Researcher: The target is pyrimidine/purine nucleoside phosphorylase from Pantoea.
Target sequence: MSDTLTFDRTYIFFDGRVVLRDFYQDDIKLTMGYMAKGEFKWLADKTERFTIVSGLANFIFDGKIIPAEPGSIITVPEGKTFTVHVSEPIDYRCYYG
Starting antibody, heavy-chain and light-chain variable domains: VH: QVQLQQWGAGLLKPSETLSLTCAVYGVSISDNWWYWIRQPPGKGLEWIGEIMHRQPANYNPSLKSRVTISVDTSKNQFSLKLSSVTAADTAVYYCARLRPVSSPTPFGALDIWGQGTMVTVSS VL: DIQMTQSPSSLSASVGDRVTITCRASQSVIYFLNWYQQKPGKAPKLLIYAASNLQSGVPSRFSGSGSGTDFTLTISSLQPEDFATYYCQQIFYEPPTFGQGTKLEIK

Co-folded model of the target and the binder:
């Protein structure tokens, strides 16, 4: 019920091409993320729900290609590896579970 | 220039644990996906699994119960362990790199390979 | 798992010949298809990625084409150093899988 985000941690990957900042709101984890143009591969160890704020990308996993643009919502099931092909740098939010 | 050099014991008895190491030269092991692939004599290639630093490893479901892949950033190395080996695990084992994210054309492919290690499981 | 079937399993050809090797996926992999070359006693070498893109340092006589389920590797004028085994690989479905290989021998 809190309106407050509590900062947890920053991750910087790929020489600054990916920057993730993790927060909590009432024990709910939120990542505010940036991915530059390029290809990035990840493993979803929990279900991940992406909301795209800006940029263009494709989310690719297990036989699916999901285009992403501002306002898109992409869900990656727990246990899946996925690739994000970024054509215009993305700013996004990710919720877990 | 990026190079991969691998080593480990090449002759094992059934039930032993296969242990291989791949050293990475010319690039930091962080921020890259690293693969293990194997090839039984006279046969094709099989994906064993993959890892990136600070990410969980991902394994071929057919081997998952017996395989562990680890990264040691202080040595710039990654490793493969395969437990409870049998004659069916006899193969040449390769380490490899997934093309880096900074590539001008993003797409997953294995662009750098180690020299290979022949592992024989005796009867 | 996605089955990758190469044709032919082996072939003989002469220097200068145009050689075509095919790869068929059991389900569409769109363009997520790589080709590798492997010489005896050596590790595979990446030739083509994303169905048709030539890897840096690979001679222009190599080319790839296709999409969906049917893919082709072409060598426009065979050279002595091209005698090897060729593998396709799909990376669209998990686990990534390889074809059984095509052995190219000198005639």
């Amino acid at each position: 019920m809190s309106d407050t985000l509590t900062f947890d941690r920053t991750y910087i990957f790929f020489d600054g091409r990916v920057v993730l900042r993790d927060f909590y709101q009432d024990d709910i984890k939120l990542t505010m993320g940036y991915m530059a143009k390029g290809e990035f591969k990840w493993l979803a160890d929990k279900t991940e729900r992406f909301t795209i704020v800006s940029g263009l990308a494709n989310f690719i996993f297990d036989g699916k290609i999901i285009p992403a643009e501002p306002g898109s919502i992409i869900t990656v099931p727990e246990g899946k590896t996925f690739t994000v092909h970024v054509s215009e740098p993305i700013d996004y939010r990710c919720y877990y579970g | 220039q990026v190079q991969l050099q691998q080593w480990g014991a090449g002759l094992l008895k059934p039930s032993e644990t296969l242990s291989l190491t791949c050293a990475v030269y010319g690039v930091s092991i962080s921020d890259n996906w690293w693969y293990w692939i194997r090839q039984p004599p006279g046969k094709g290639l099989e994906w064993i699994g993959e890892i990136m630093h600070r990410q969980p490893a991902n394994y071929n479901p057919s081997l998952k119960s017996r395989v562990t892949i680890s990264v040691d950033t202080s040595k710039n190395q990654f490793s493969l362990k395969l437990s409870s080996v049998t004659a069916a695990d006899t193969a040449v084992y390769y380490c490899a790199r997934l093309r880096p994210v900074s590539s001008p054309t993003p797409f997953g492919a294995l662009d750098i390979w180690g020299q290979g290690t022949m592992v024989t499981v005796s009867s | 798992d996605i089955q990758m079937t190469q044709s032919p399993s082996s072939l003989s050809a002469s220097v200068g010949d145009r050689v075509t090797i095919t790869c068929r996926a059991s389900q569409s992999v769109i363009y997520f298809l790589n080709w590798y070359q492997q010489k005896p006693g050596k590790a595979p070498k990446l030739l083509i990625y994303a169905a048709s893109n030539l890897q840096s340092g690979v001679p222009s006589r190599f080319s790839g084409s296709g999409s969906g389920t049917d893919f082709t590797l072409t060598i426009s004028s065979l050279q002595p150093e091209d005698f090897a085994t060729y593998y396709c690989q799909q990376i669209f479905y998990e686990p990534p899988t390889f074809g059984q290989g095509t052995k190219l021998e000198i005639k």
All structures and binding changes discussed here are a computational model's predictions, not laboratory observations.

Researcher: Numbering runs straight along each chain, and the starting antibody is the first baseline. Step one makes three heavy-chain swaps: p.Met52Pro in CDR-H2, with p.Val101Arg + p.Phe107Lys in CDR-H3. What happens?

Modeller: A large predicted loss, so the baseline stays. In it, Met52 packs against target Phe14, Val101 lies against target Glu39, Phe40 and Phe14, and the backbone of Phe107 hydrogen-bonds to Glu39. The model finds no reliable placement for the triple variant, so there are no new contacts to compare. Putting a charged arginine where valine meets aromatic residues may be part of the trouble, but the three swaps can't be separated.

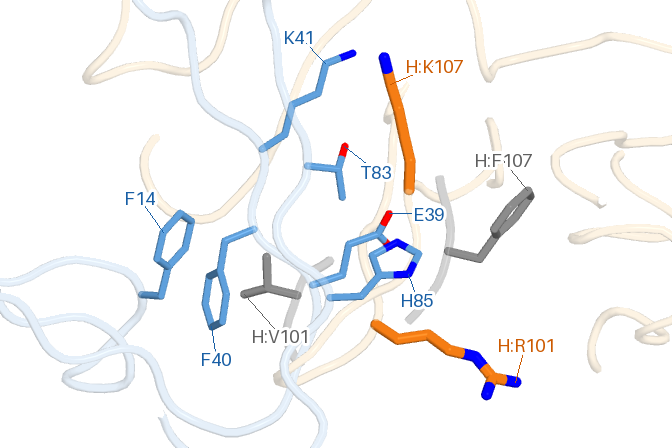
Heavy-chain p.Val101Arg + p.Phe107Lys laid onto the earlier pose, near target Glu39, Phe40 and Lys41 (old side chains gray, new ones orange, target residues blue). Dashes in these pictures mark polar contacts in a single prediction; the text counts only contacts that most of the models share.

Researcher: Next, heavy-chain p.Pro56Leu in CDR-H2 + light-chain p.Ile30Met in CDR-L1 + light-chain p.Phe92Ile in CDR-L3?

Modeller: This variant is predicted to weaken binding, and the baseline is unchanged. Originally, heavy-chain Pro56 packs on target Leu43 and Asp45, while light-chain Ile30 and Phe92 rest on Ile65. Phe92 also covers Ile60, Gly63 and Lys64, and pairs with Gly63 backbone to backbone. In the variant the antibody docks differently: Leu56 meets Glu39, Ile60 and Thr83, Met30 meets Phe13, and Ile92 meets Phe14. Losing the broad aromatic face of Phe92 may contribute, though no single swap can be blamed.

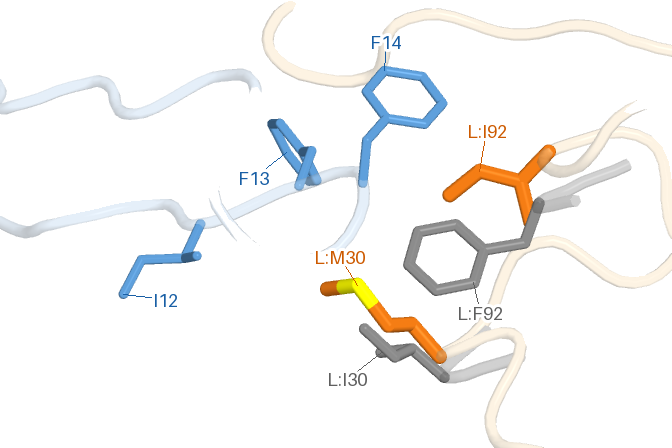
Light-chain p.Ile30Met + p.Phe92Ile near target Ile12, Phe13 and Phe14, with the old binder laid onto the new pose.

Researcher: What about heavy-chain p.Pro100Leu alone, in CDR-H3?

Modeller: The predicted effect is negative, so Pro100 stays. Proline has no steady contact with the target here. Leucine does gain some, against target Lys41, Trp42, Leu43 and Thr81, but the whole antibody also settles into a different pose. The new contacts don't explain the loss; presumably the altered docking costs more than the leucine brings.

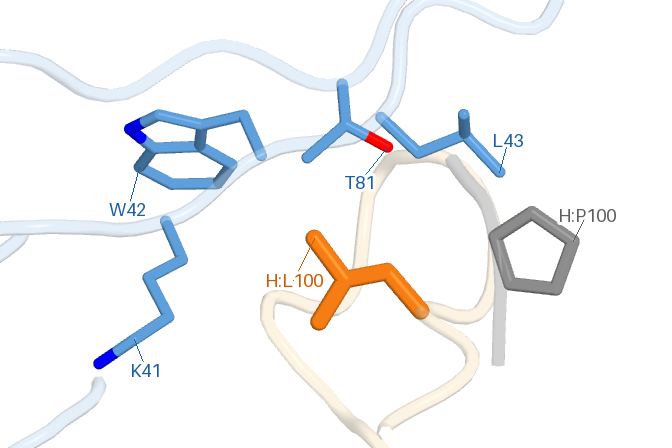
Heavy-chain p.Pro100Leu near target Lys41, Trp42, Leu43 and Thr81, with the old binder laid onto the new pose.

Researcher: And heavy-chain p.Ser102Asp, also in CDR-H3?

Modeller: It is expected to be a stronger binder, and Asp102 joins the baseline. Ser102 makes no steady contact, and Asp102 only grazes target Arg17. Attraction between the new negative charge and the positive arginine is a reasonable guess, but so slight a contact is thin evidence.

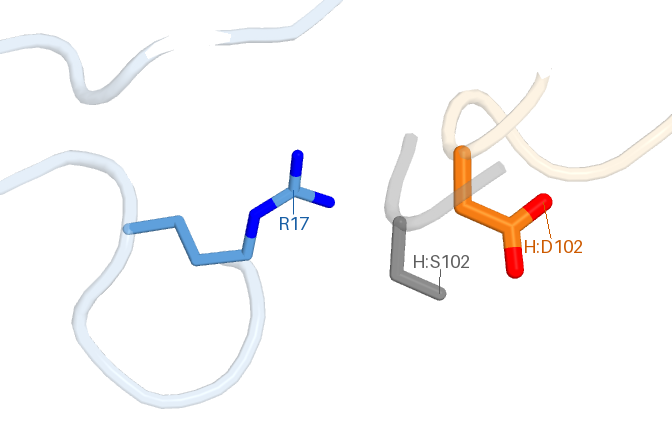
Heavy-chain p.Ser102Asp and target Arg17.

Researcher: With Asp102 in place, how does heavy-chain p.Asp31Ser in CDR-H1 fare?

Modeller: The modelled interaction gets weaker, so Asp31 is kept. Asp31 packs on target Phe13 and Phe14, and its side chain hydrogen-bonds to the backbone of Phe14. Ser31 merely brushes Phe14 and Asp15. Serine is smaller and uncharged, which probably leaves it a poorer grip on this loop.

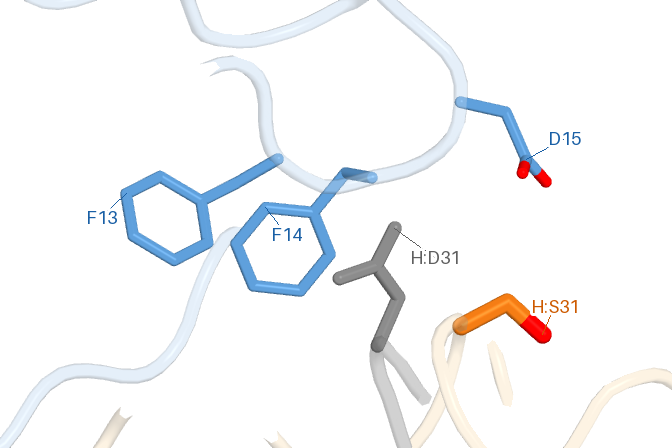
Heavy-chain p.Asp31Ser near target Phe13, Phe14 and Asp15.

Researcher: Would keeping the charge help? Take heavy-chain p.Asp31Glu.

Modeller: This too is a predicted loss, and the baseline holds. Glu31 reproduces the contacts of Asp31, both the packing on target Phe13 and Phe14 and the hydrogen bond to the backbone of Phe14. The differences lie elsewhere: heavy-chain Met52 no longer packs on Phe13, and light-chain Glu94 gives up its hydrogen bonds to Thr81. The extra length of glutamate may disturb the fit around it, since charge alone evidently isn't enough.

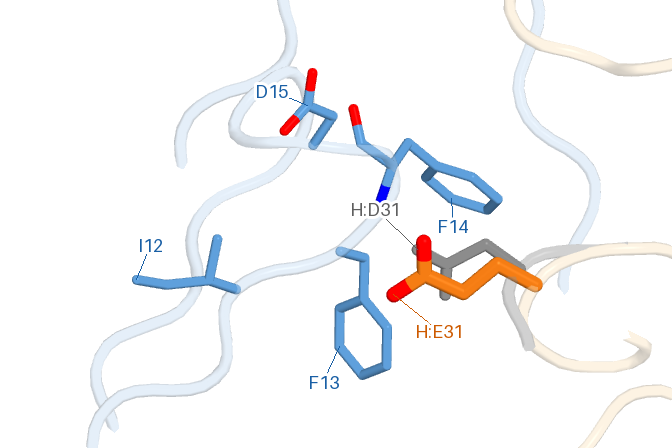
Heavy-chain p.Asp31Glu near target Ile12, Phe13, Phe14 and Asp15.

Researcher: The same position again, now with a greasy side chain: heavy-chain p.Asp31Val?

Modeller: Here the model foresees a large drop in binding, so aspartate remains. Val31 has only glancing contact with target Phe14 and Asp15. Met52 again loses its packing on Phe13, and light-chain Glu94 loses its hydrogen bond to the backbone of Thr81. Valine's side chain can't hydrogen-bond at all, so the link to the Phe14 backbone has no replacement.

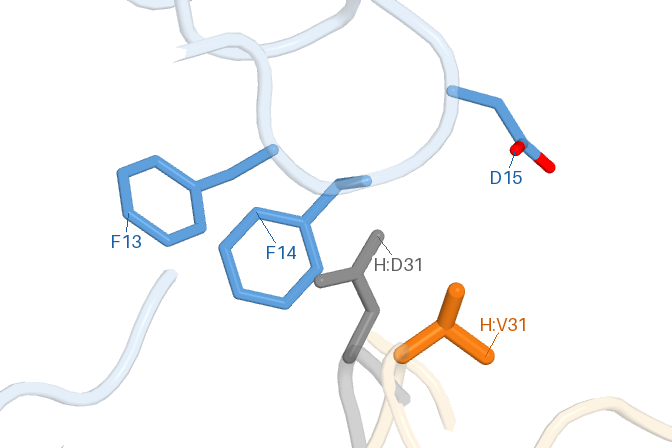
Heavy-chain p.Asp31Val near target Phe13, Phe14 and Asp15.

Researcher: Step eight combines heavy-chain p.Trp33Phe in CDR-H1 with p.Pro106His + p.Phe107Ser in CDR-H3. What does the model say?

Modeller: It is expected to be a much weaker binder, and none of the three swaps is kept. In the baseline, the Trp33 side chain hydrogen-bonds to the backbone of target Lys41 and packs on Lys41 and Trp42. Pro106 and Phe107 touch Glu39 only lightly. The variant again has no trustworthy placement. Phenylalanine is aromatic but can't form tryptophan's side-chain hydrogen bond, a likely handicap, although the other two swaps may matter as well.

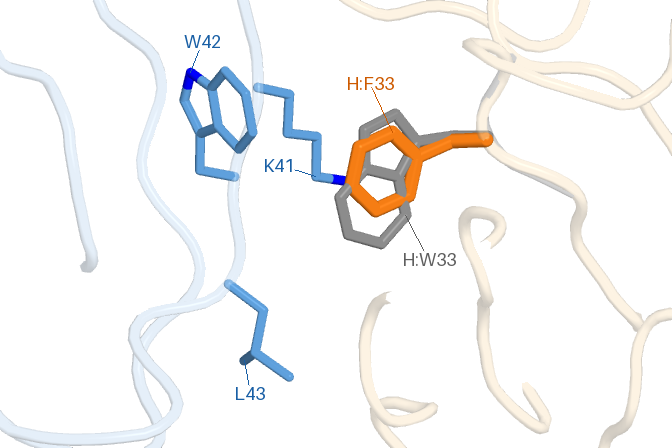
Heavy-chain p.Trp33Phe near target Lys41, Trp42 and Leu43.

Researcher: Moving to CDR-H2, what does heavy-chain p.Ala57Pro do?

Modeller: Predicted binding is essentially unchanged, so Ala57 stays. Alanine and proline alike make only marginal contact with target Leu43. Light-chain Glu94 does lose its hydrogen bond to the backbone of Thr81, yet that brings no clear penalty here. The position seems to have little direct say in binding.

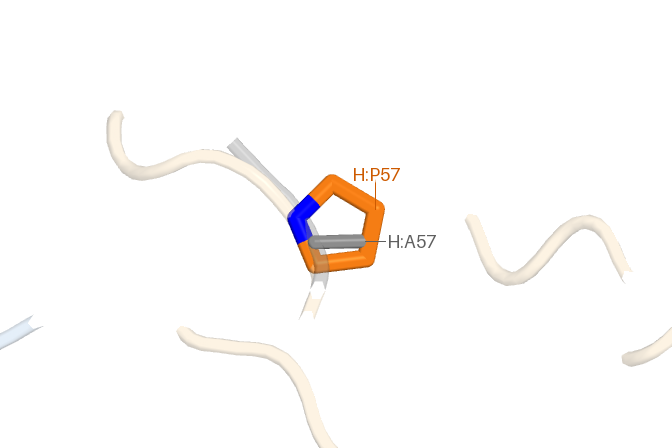
Heavy-chain p.Ala57Pro, with no target residue close enough to be drawn.

Researcher: Then light-chain p.Glu94Asn, in CDR-L3?

Modeller: The swap is predicted to weaken binding, and Glu94 is retained. Glu94 packs on target Thr81 and hydrogen-bonds to it, including to its backbone, while its own backbone hydrogen-bonds to Asp62. Asn94 keeps no more than a faint touch on Thr81. Asparagine is polar too, but shorter and uncharged, so it may simply fail to reach as well.

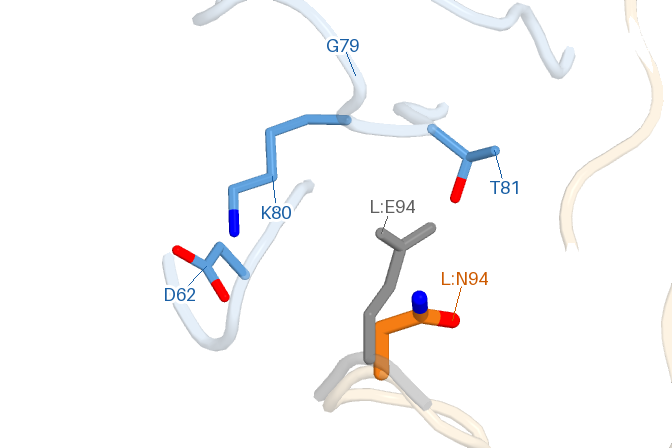
Light-chain p.Glu94Asn near target Asp62, Gly79, Lys80 and Thr81.

Researcher: What of its neighbour, light-chain p.Tyr93Asn?

Modeller: Another predicted loss; Tyr93 stays in the baseline. Tyrosine packs on target Gly63, whereas asparagine only skims Asp62 and Gly63. Nearby, light-chain Phe92 loses its backbone pairing with Gly63 and its packing on Ile65, and Glu94 loses its hydrogen bond to the Thr81 backbone. Asparagine has no aromatic ring to lay on this loop, which plausibly loosens the whole stretch.

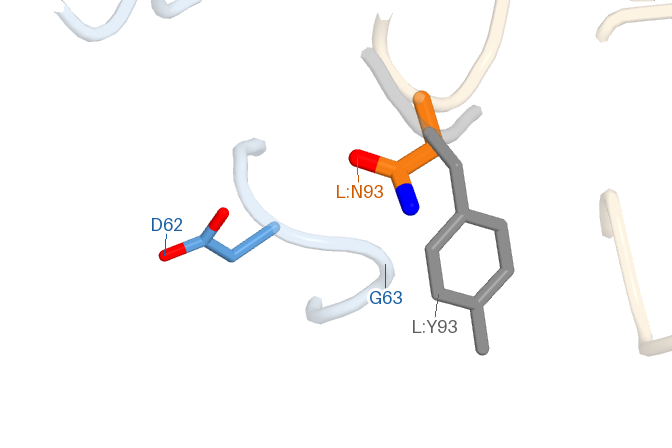
Light-chain p.Tyr93Asn near target Asp62 and Gly63.

Researcher: Back in CDR-H2, consider heavy-chain p.Pro56Gly.

Modeller: The predicted effect is positive, so Gly56 is carried forward alongside Asp102. That isn't what the contacts suggest. Pro56 packs on target Leu43 and Asp45, while Gly56 barely meets Leu43, and heavy-chain Asn58 loses its packing on Leu43 as well. The visible contacts shrink, and they don't account for the gain.

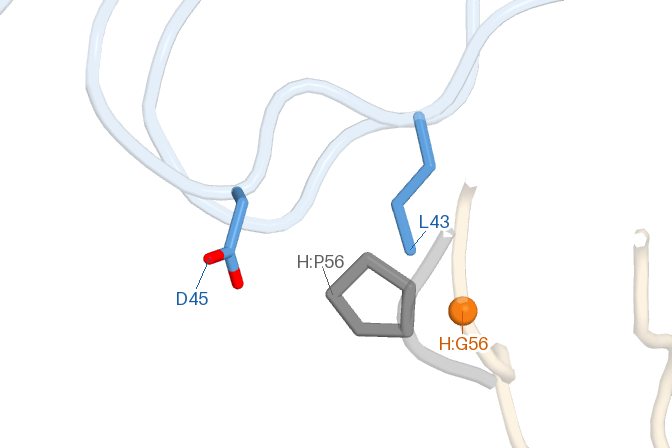
Heavy-chain p.Pro56Gly near target Leu43 and Asp45.

Researcher: Now three CDR-H3 swaps at once on that baseline: heavy-chain p.Pro100Leu + p.Val101Gly + p.Gly108Glu?

Modeller: The modelled interaction gets stronger, and all three enter the baseline. Leu100, where proline had no steady contact, now packs on target Glu39, Phe40 and Lys41. Val101 packed on Glu39; Gly101 instead hydrogen-bonds to it through its backbone. Gly108 hardly touched Glu39, whereas Glu108 forms a salt bridge with Lys41 and a hydrogen bond to Thr83, despite sitting near the like-charged Glu39. Heavy-chain Leu98 also gains packing on Lys41 and light-chain Tyr93 on Asp62, while heavy-chain Tyr35 loses its hydrogen bond to Lys41. Opposite charges meeting at Lys41 are a likely help, but the credit belongs to the set.

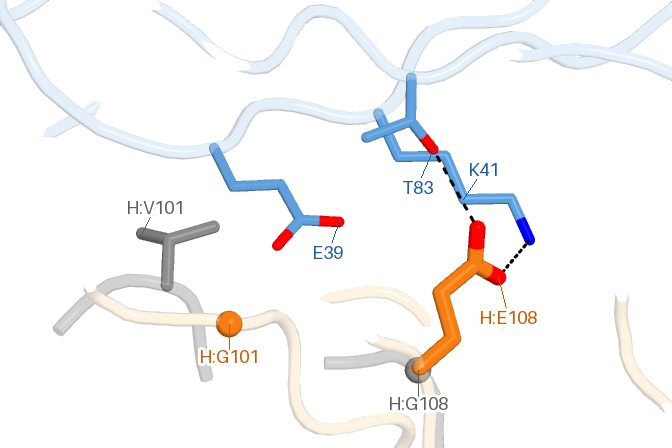
Heavy-chain p.Val101Gly + p.Gly108Glu near target Glu39, Lys41 and Thr83, with the old binder laid onto the new pose.

Researcher: Further along that loop, what does heavy-chain p.Pro104Asp change?

Modeller: Next to nothing in predicted binding, so Pro104 remains. The backbone of Pro104 hydrogen-bonds to target His85. Asp104 loses that bond and has only slight contact with Lys37 and His85. The model evidently puts little weight on the bond, or something unseen offsets it.

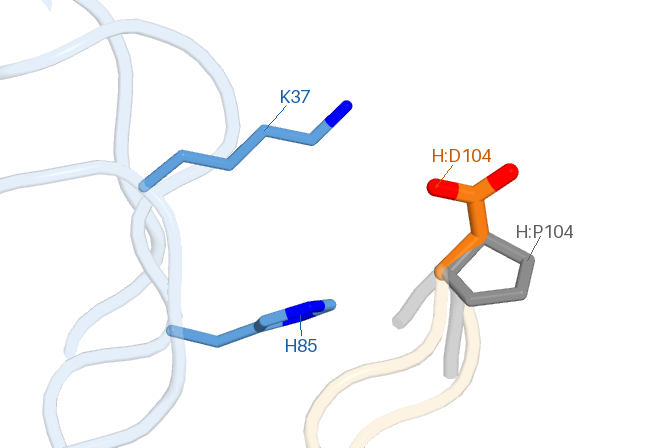
Heavy-chain p.Pro104Asp near target Lys37 and His85.

Researcher: And heavy-chain p.Leu98Phe + p.Pro104His, together with light-chain p.Phe32Tyr in CDR-L1?

Modeller: This combination is expected to be a weaker binder, and the baseline stands. The swapped residues keep their old contacts: position 98 on target Lys41, the backbone of 104 to His85, and light-chain 32 on Ile60 and Ile65. Heavy-chain Tyr35 regains its hydrogen bond to Lys41, and Ser103 packs on Lys37. Against that, Trp33 loses Leu43, Pro106 loses Ile60, and the backbone of Phe107 loses its hydrogen bond to Glu39. Those losses around CDR-H3 may outweigh the gains, but which swap causes them is unclear.

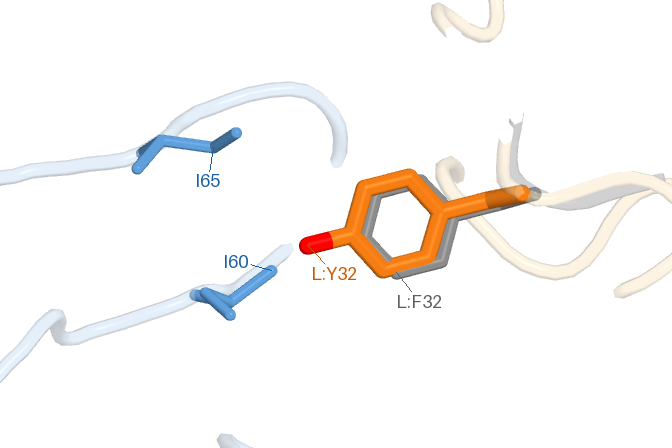
Light-chain p.Phe32Tyr near target Ile60 and Ile65.

Researcher: Return to light-chain position 93, this time with p.Tyr93Phe.

Modeller: No real change is predicted, so tyrosine stays. Phe93 still packs on target Gly63, though it gives up the packing on Asp62. The two side chains differ only by a hydroxyl group, so the aromatic ring is probably what counts here.

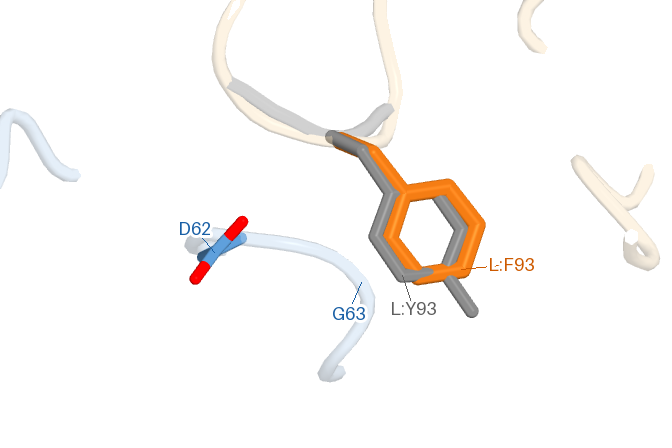
Light-chain p.Tyr93Phe near target Asp62 and Gly63.

Researcher: And light-chain p.Glu94Lys, which reverses the charge?

Modeller: The predicted loss is large, and Glu94 keeps its place. The antibody shifts on the target. The backbone of Glu94 had hydrogen-bonded to Asp62; Lys94 instead forms a salt bridge with target Asp8, and contacts Tyr24 by packing and a backbone hydrogen bond, but lies near the like-charged Arg9. Meanwhile heavy-chain Asp31 loses its packing on Phe13 and its hydrogen bond to the Phe14 backbone, and Trp33 loses Leu43. The lysine's new contacts apparently don't repay that disruption.

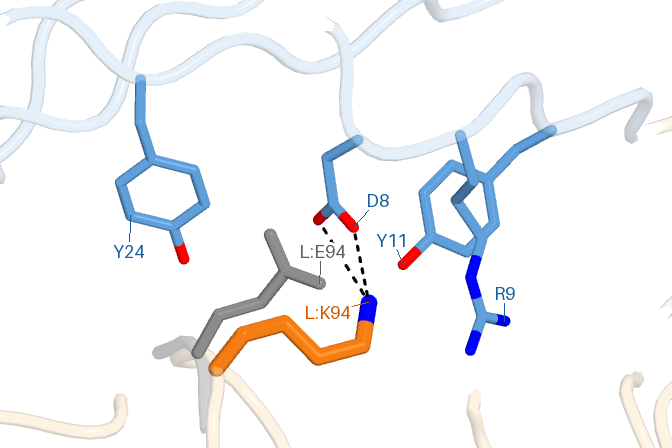
Light-chain p.Glu94Lys near target Asp8, Arg9, Tyr11 and Tyr24, with the old binder laid onto the new pose.

Researcher: Which design stands as the overall best?

Modeller: The one carrying heavy-chain p.Pro56Gly + p.Pro100Leu + p.Val101Gly + p.Ser102Asp + p.Gly108Glu, with the light chain unchanged. It is predicted to bind far more strongly than the starting antibody.
Final antibody, heavy-chain and light-chain variable domains: VH: QVQLQQWGAGLLKPSETLSLTCAVYGVSISDNWWYWIRQPPGKGLEWIGEIMHRQGANYNPSLKSRVTISVDTSKNQFSLKLSSVTAADTAVYYCARLRLGDSPTPFEALDIWGQGTMVTVSS VL: DIQMTQSPSSLSASVGDRVTITCRASQSVIYFLNWYQQKPGKAPKLLIYAASNLQSGVPSRFSGSGSGTDFTLTISSLQPEDFATYYCQQIFYEPPTFGQGTKLEIK

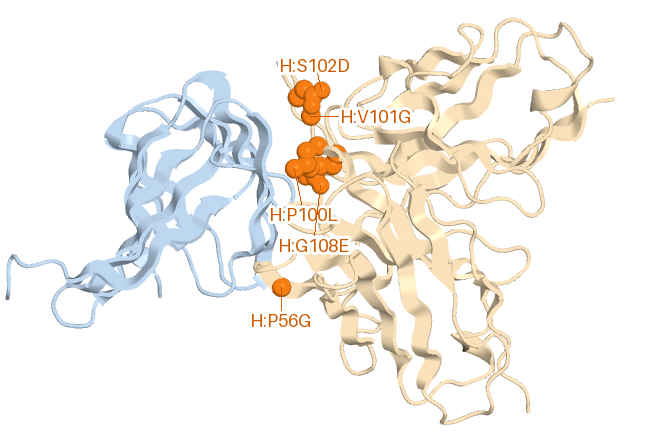
The whole final complex, with the target pale blue, the binder pale orange, and side chains that differ from the start shown as orange spheres.

Researcher: So what does this target want from a binder?

Modeller: The predictions favor aspartate at heavy-chain 31, facing target Phe13 and Phe14: serine, glutamate and valine all do worse. They favor glutamate at light-chain 94, where asparagine costs binding and positively charged lysine costs far more. Light-chain 93 calls for an aromatic ring, either tyrosine or phenylalanine, over Gly63.

Target Lys41 appears to welcome negative charge, from heavy-chain Glu50 and Glu108, with Trp33 packing alongside. Glu108 was tried only together with Leu100 and Gly101, so its own share is unknown. Leu100 looks useful in that company, but lost when introduced alone into the starting antibody. Glycine at 56 and aspartate at 102 are each favored on their own, for reasons the contacts leave mostly open.

Light-chain Ile30, Phe32 and Phe92 offer greasy surface to target Ile60 and Ile65. Keeping them is prudent, though they were changed only in combinations. Heavy-chain 57 and 104 look tolerant, as Pro57 and Asp104 change little.

What to avoid, then, is a positive charge at light-chain 94, any of the tested replacements for Asp31, and loss of the ring at light-chain 93. Be wary, too, of disturbing heavy-chain Trp33 or Phe107: the combinations that changed them fared far worse, though no single swap is proven responsible.